# Edits to a minibinder against a bacterial carrier domain-containing protein

Target, a bacterial carrier domain-containing protein: MKSSRGETHHGQRRSRLPTGKKHLVTLEEVRCRLRSLLHEIAGIEPDEITEDAAFDTTLVIQSVQLVELQVALEEEFETELDPVYMVELNRFGDIAEYIYRRARGEEVP

Starting binder, 94 residues: SGMSAAFRRLARLAVEGIGPEDIAILREDLEEVIENIDELSDQGLQFLRDIVDLLEERVRAAGDPDLMEIVREAKRAVEEAERRQRRRERRRRQ

The predicted pose of the binder on its target:
């Protein structure tokens, strides 16, 4: 007896239950998206952002921009991010790794 | 932690705006952060200062005296914490 596949989602609501999509997030994808959002929000050239770039002194991110970034990242990666922790991490690479760990469901700030 | 969650919500309110349904949450979150203000790093305290300043702008525009009182108390607590930070810095230079 063969099973038919019923794949119709009539609800069109966000399907945020555990899916394979969370397992597709890579650290490099997070880096790329973070660079892109920094360009969109703060006008920073993505290819000028090194792993050790400091948000406060190298990129000169203002607090309003950091919150805008936080909100965009939370929506994109479907997680919650602590903006104070992001400020304390400060370096691009460390912030990207934090986002990555949160996106995978790790219990960090 | 309760402090991380409080900061997250305060930051969103400061940037996105404060509705009538947010008053109780604003009060609770500010109290949580202020009660633990000395646990903040220097960078965290500066970020809190910026957030409180943004909240003050939002509340002043709304003209809500109860919210303004809450935000002014938070601003005072931040200023006191900044003074403690400067005193600690001066002692280290001794």
């Amino acid at each position: 007896m063969k099973s038919s596949r019923g794949e119709t989602h009539h609800g069109q609501r966000r399907s945020r239950l555990p899916t394979g999509k969370k397992h597709l997030v890579t650290l490099e994808e997070v880096r790329c998206r973070l660079r892109s959002l920094l360009h969109e929000i703060a006008g920073i050239e993505p290819d000028e952002i090194t792993e050790d770039a400091a948000f406060d002194t190298t990129l000169v991110i203002q607090s309003v921009q950091l919150v805008e970034l936080q909100v965009a990242l939370e929506e994109e990666f479907e997680t919650e991010l602590d903006p104070v922790y992001m400020v304390e991490l400060n370096r691009f690479g460390d912030i990207a790794e934090y986002i990555y760990r949160r996106a995978r469901g790790e219990e960090v700030p | 932690s309760g402090m991380s969650a409080a900061f997250r919500r305060l930051a969103r309110l400061a940037v996105e705006g404060i509705g009538p349904e947010d008053i109780a949450i604003l009060r609770e979150d500010l109290e949580e952060v202020i009660e633990n203000i000395d646990e903040l790093s220097d960078q965290g305290l500066q970020f809190l200062r910026d957030i409180v300043d943004l909240l003050e702008e939002r509340v002043r525009a709304a003209g809500d005296p109860d919210l303004m009182e809450i935000v002014r108390e938070a601003k005072r607590a931040v200023e006191e914490a900044e003074r403690r930070q400067r005193r600690r810095e001066r002692r280290r230079r001794q």

The target site has a hydrophobic patch (V64, L66, V67, V71, P83, V84, V87) bordered by S63 and acidic residues, including D56, E74, E75, E80, D82 and E88. The binder meets it mainly with helices 1 and 3. All structures and binding changes here are computed, and none is confirmed by measurement. Each candidate is built from, and compared with, the best design so far, called the incumbent.

1. Put simply, R8L, Q43D, D50E and I51L are predicted to make the binder stick much less tightly. No reliable pose emerges, so the new contacts are unknown. Leucine cannot replace binder R8's salt bridges to target E74 and E80, and D43 brings negative charge toward an acidic surface. Either could contribute.

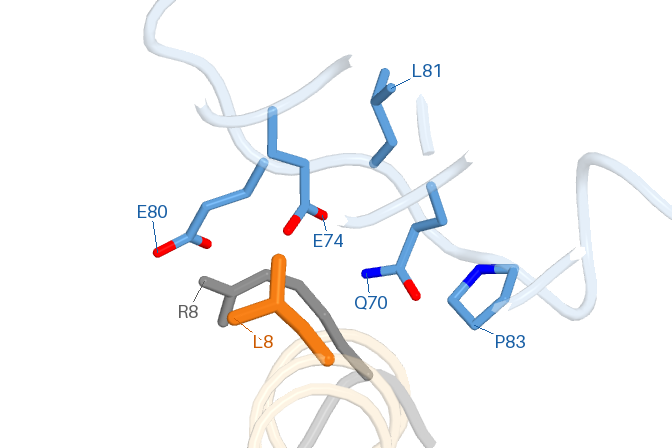
Binder edit R8L near target E74, E80 and L81, with the old side chain gray, the new one orange and target residues blue. Each close-up shows one of several predicted models, with close polar atoms joined by dashes; the text goes by what most predictions agree on, which may be fewer bonds.

2. Following S4P, R8G and R12M, predicted binding is greatly reduced. Binder P4 loses serine's hydrogen bond to target D82, and G8 forfeits both salt bridges. M12 still lies against target V71 but cannot pair with E74. Helix 1 thus loses its polar anchors, and proline and glycine may also destabilize it.

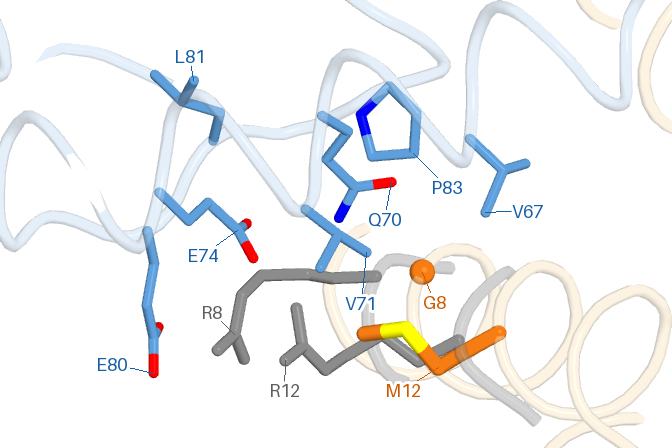
R8G and R12M beside target V71, E74 and E80.

3. By the model's reckoning, the R8H, A11L, S41D variant binds far more weakly than the incumbent. Binder H8 offers target E74 a hydrogen bond in place of two salt bridges, and D41 loses serine's hydrogen bond to target E88. The bulkier L11 meets target Q70 and P83 instead of V67, perhaps causing the accompanying shift in pose.

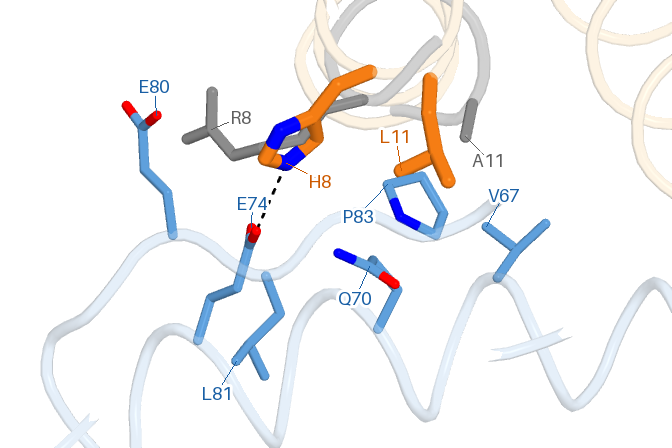
R8H and A11L with target V67, Q70, E74, E80 and P83.

4. The combination L40F, S41A, F47I and D50H appears highly detrimental to predicted binding. The model cannot place this binder confidently. In the incumbent, F47 of helix 3 spans target S63, L66, V67, P83, V84 and V87, a surface isoleucine may be too small to cover. The hydrogen-bonding side chains at binder positions 41 and 50 are also replaced.

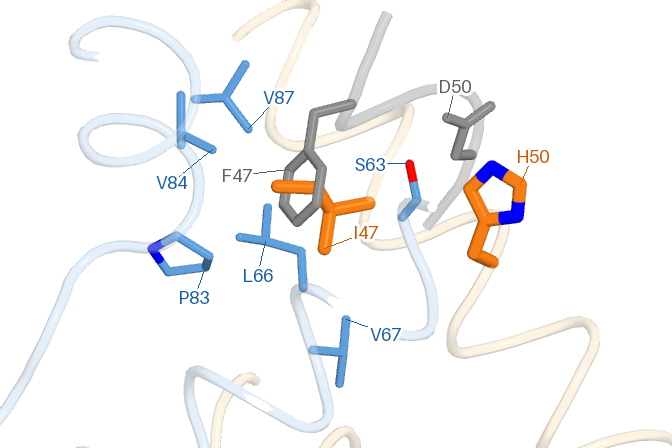
F47I and D50H at target S63, L66, V67 and V84.

5. V15R, I18A, F47L and L54A likely make a much looser binder, according to the model. Binder L47 no longer reaches target S63 or V67, R15 trades V67 for E68 and V71, and A54 leaves V64. Thinner coverage of the hydrophobic patch is a plausible cause.

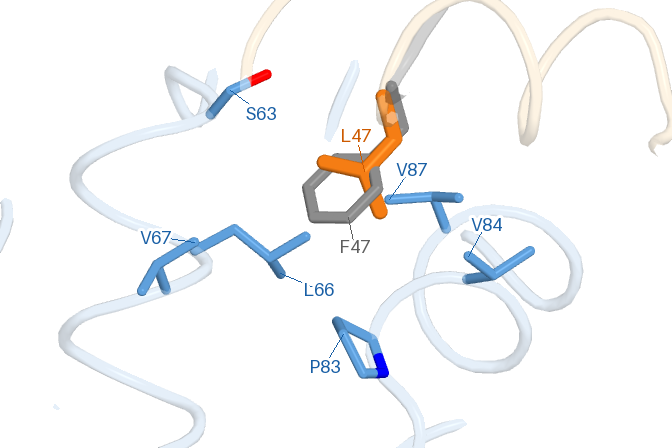
F47L among target S63, L66, V67, P83 and V87.

6. A5E, F7I, Q43K and Q46K are predicted to make the binder stick much more tightly, and they carry forward. Where glutamine only grazed target V87, binder K43 forms a salt bridge with D56 and rests against V87 and N90. Binder I7 retains the contact with target V84, K46 has no stable partner, and E5 sits near the like-charged target E80. The salt bridge is the most visible gain, but no edit is isolated.

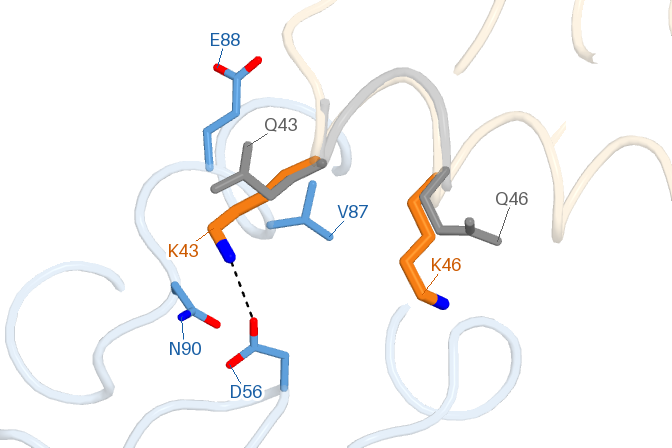
Q43K and Q46K with target D56, V87 and N90.

7. Following I23V, S41K and Q85E, predicted binding is essentially unaltered, and the incumbent stays. Binder positions 23 and 85 lie off the interface. K41 gives up serine's hydrogen bond to target E88, which suggests that this bond is dispensable.

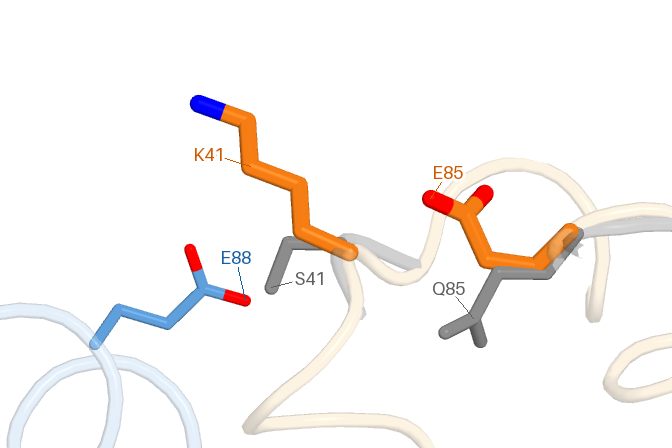
S41K and Q85E, shown with target E88.

8. By the model's reckoning, the R12Y, V15I, E16Q, L40V variant is weaker than the incumbent. Binder Y12 keeps target V71 but loses the salt bridge to E74, while I15 preserves valine's contacts. Elsewhere, binder K43 parts from target D56, and binder L54 from target V64. The missing charge at position 12 may be partly responsible.

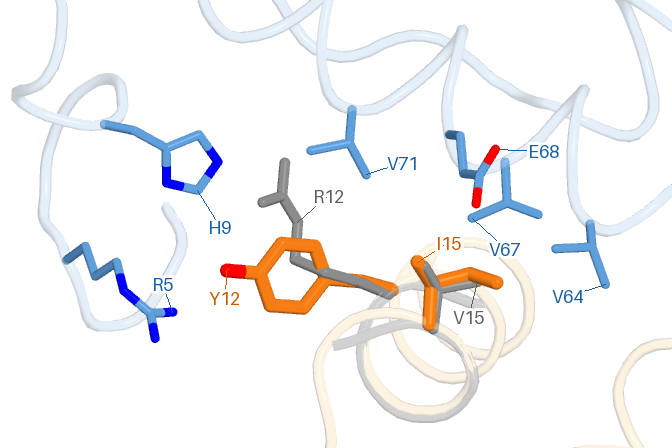
R12Y and V15I near target V64, V67 and V71, with the old binder laid onto the new pose.

9. The set E5A, V15S and E16K appears inconsequential for predicted binding and is not kept. Binder A5 removes the like-charge pairing with target E80, S15 retains target V67 but not V64, and K16 finds no partner. The effects may be small or may cancel.

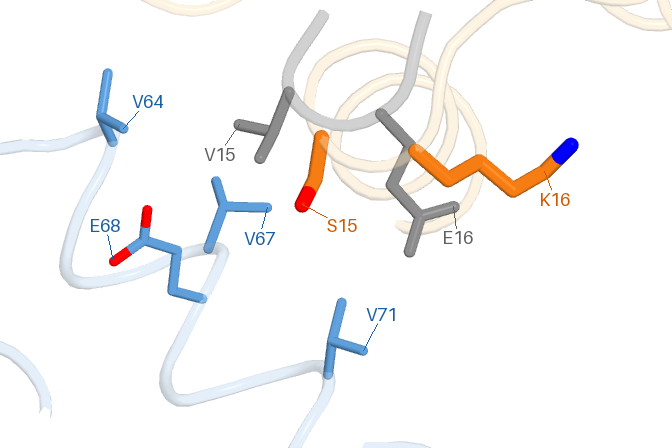
V15S and E16K near target V64, V67 and V71.

10. S4Y, I18A, F47V and E89R likely loosen modelled binding greatly. Binder Y4 gains contacts, including a hydrogen bond to target E88 in place of one to D82, but V47 loses target S63, V67 and P83. Gains at the edge apparently cannot offset a smaller central side chain.

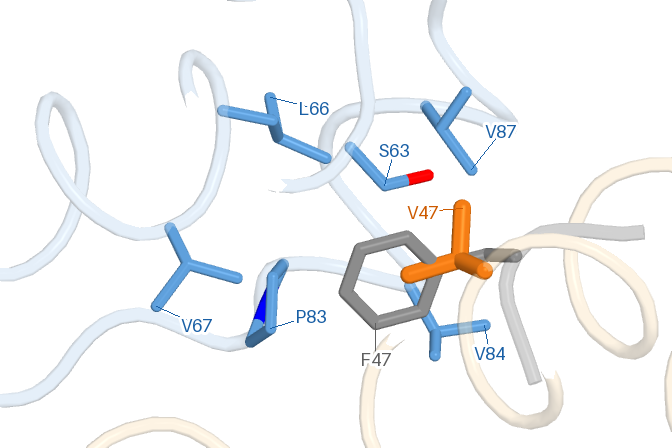
F47V facing target L66, V67, P83, V84 and V87.

11. Put simply, E5A, K43G, K46Q and R72E are predicted to leave the binder sticking about as before, so the incumbent stays. Binder G43 loses the salt bridge to target D56, and the other new residues make no lasting contact. That bridge therefore seems nonessential. Of candidate 6's edits only F7I remains here, hinting that it mattered, although its contacts do not explain why.

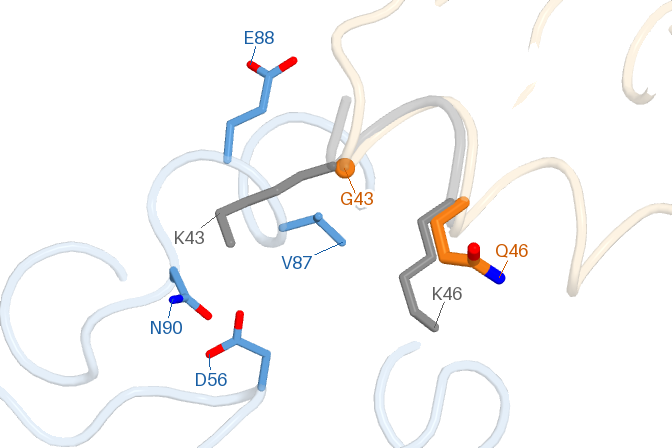
K43G and K46Q with target D56, V87 and N90.

12. Following M3F, V15R and F47N, predicted binding falls sharply, and no dependable pose is found. Binder positions 15 and 47 both faced target valines, which probably suit neither a charged arginine nor a small, polar asparagine.

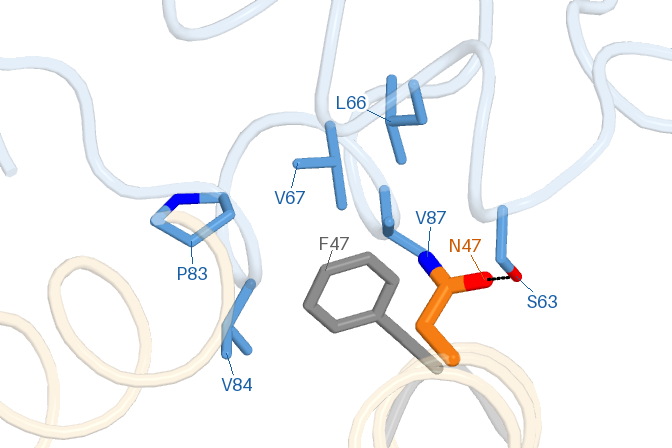
F47N at target L66, V67, V84 and V87.

13. By the model's reckoning, the V15A, I51H, L54V variant is far weaker than the incumbent. Binder A15 and V54 both lose target V64, while H51 presses against target S63 and V67. Since candidate 9 tolerated a small residue at position 15, the shorter V54 or the polar H51 is the likelier cause.

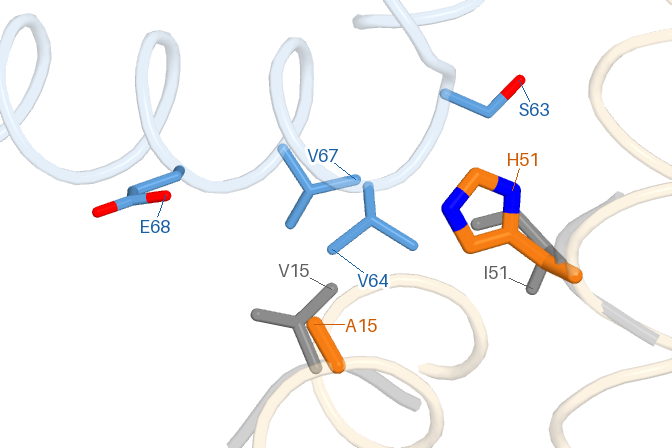
V15A and I51H beside target S63, V64 and V67.

14. Together, R8Y, R12Y and I51L appear strongly detrimental to predicted binding. Binder Y8 hydrogen-bonds to target E80, Y12 only brushes V71, and L51 has no stable contact. The arginines' salt bridges are all gone, and neutral rings seem poor substitutes against target E74 and E80.

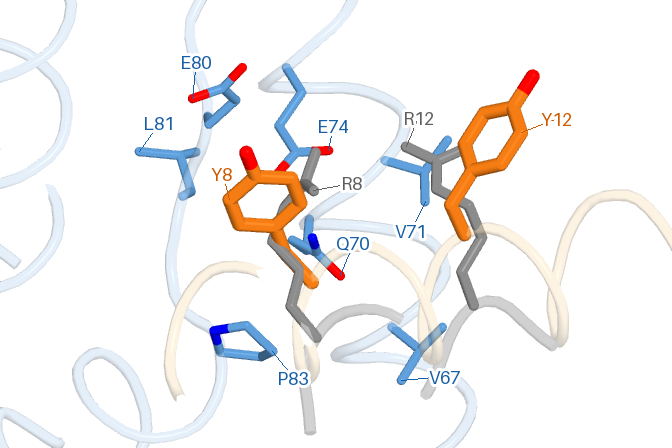
R8Y and R12Y near target V71, E74 and E80.

15. S4N, V15K, K43Y and G44M likely make the binder much looser in the model, which yields no trustworthy pose. Binder G44 lay close to target V84, V87 and E88, so methionine may not fit. K15 also puts a charge where valine met target V64 and V67.

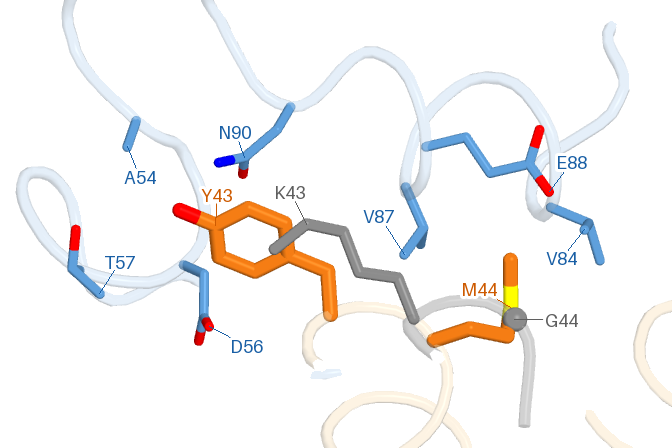
K43Y and G44M with target D56, V84, V87 and E88.

16. E5R, E16I and F47M are predicted to make the binder stick much less tightly. Binder M47 keeps most of phenylalanine's partners but loses target V67, and R8 loses its salt bridge to target E74. Binder I16 gains packing on target V71, and R5 has no partner. A flexible chain may hold the interface in place less well than a flat ring.

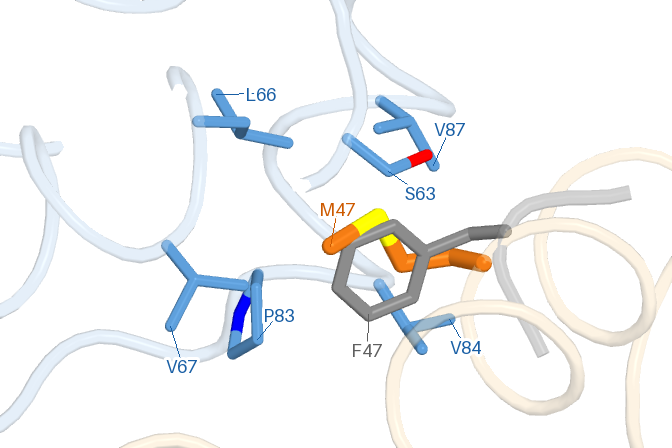
F47M among target S63, L66, V67, P83 and V87.

17. Following I7L, E16H and D50G, predicted binding is enhanced, and this candidate becomes the incumbent. Binder H16 packs against target V71 and hydrogen-bonds to E75, where glutamate made only slight contact. L7 touches the target lightly. G50 surrenders the hydrogen bond to target S63, but binder K46 now bonds to the backbone of target I61. Removing a side chain may let helix 3 settle closer, and two acidic residues also leave an acidic site.

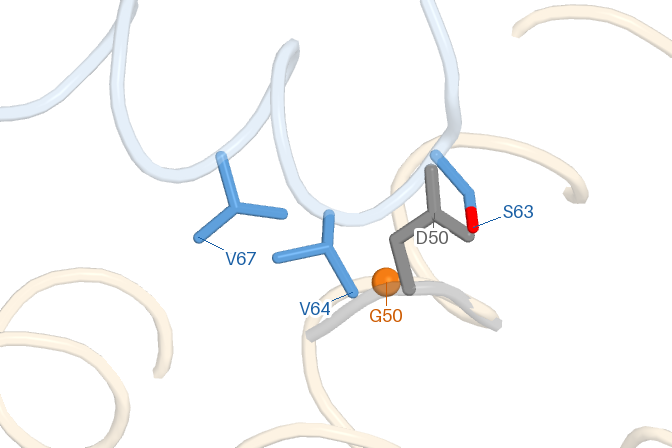
D50G near target S63, V64 and V67, with the old binder laid onto the new pose.

18. By the model's reckoning, the A11G, L40K, R49N, G50Q variant is far weaker than the incumbent. Binder Q50 now lies against target S63, while N49 loses that contact and K46 loses target I61, Q62 and S63. Added bulk at position 50 may push helix 3 away, and G11 may weaken helix 1.

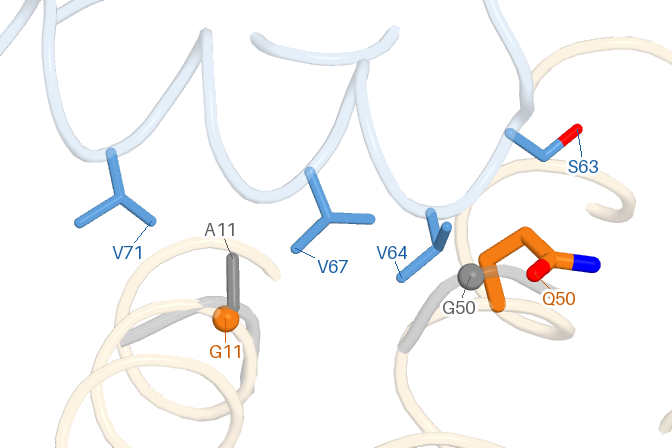
G50Q and A11G with target S63, V64, V67 and V71.

The best design is candidate 17, which carries A5E, F7L, E16H, Q43K, Q46K and D50G. It has a confidently modelled interface and is predicted to bind far better than the starting binder.

Final binder: SGMSEALRRLARLAVHGIGPEDIAILREDLEEVIENIDELSDKGLKFLRGIVDLLEERVRAAGDPDLMEIVREAKRAVEEAERRQRRRERRRRQ

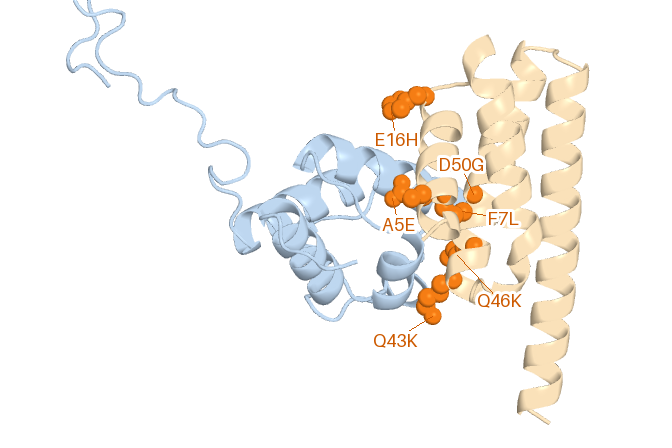
The final complex, with the target pale blue, the binder pale orange and side chains that differ from the start as orange spheres.

Because edits always came in groups, preferences at single positions are inferences. The predictions most consistently favor phenylalanine at binder position 47, covering target L66, V67, P83 and V87, and arginines at 8 and 12, pairing with target E74 and E80. Every candidate that replaces one of these fares worse. They also favor keeping binder I51 and L54 against target V67 and V64, and a compact, uncharged residue at 15.

Around this core, the best models have an aliphatic residue at binder position 7, histidine at 16 near target E75, and glycine at 50 near target S63. Binder positions 41 and 43 seem tolerant despite their polar contacts. The predictions argue against shrinking the hydrophobic anchors, neutralizing either arginine, placing long charged side chains at 15, or adding bulk at 11, 44 or 50.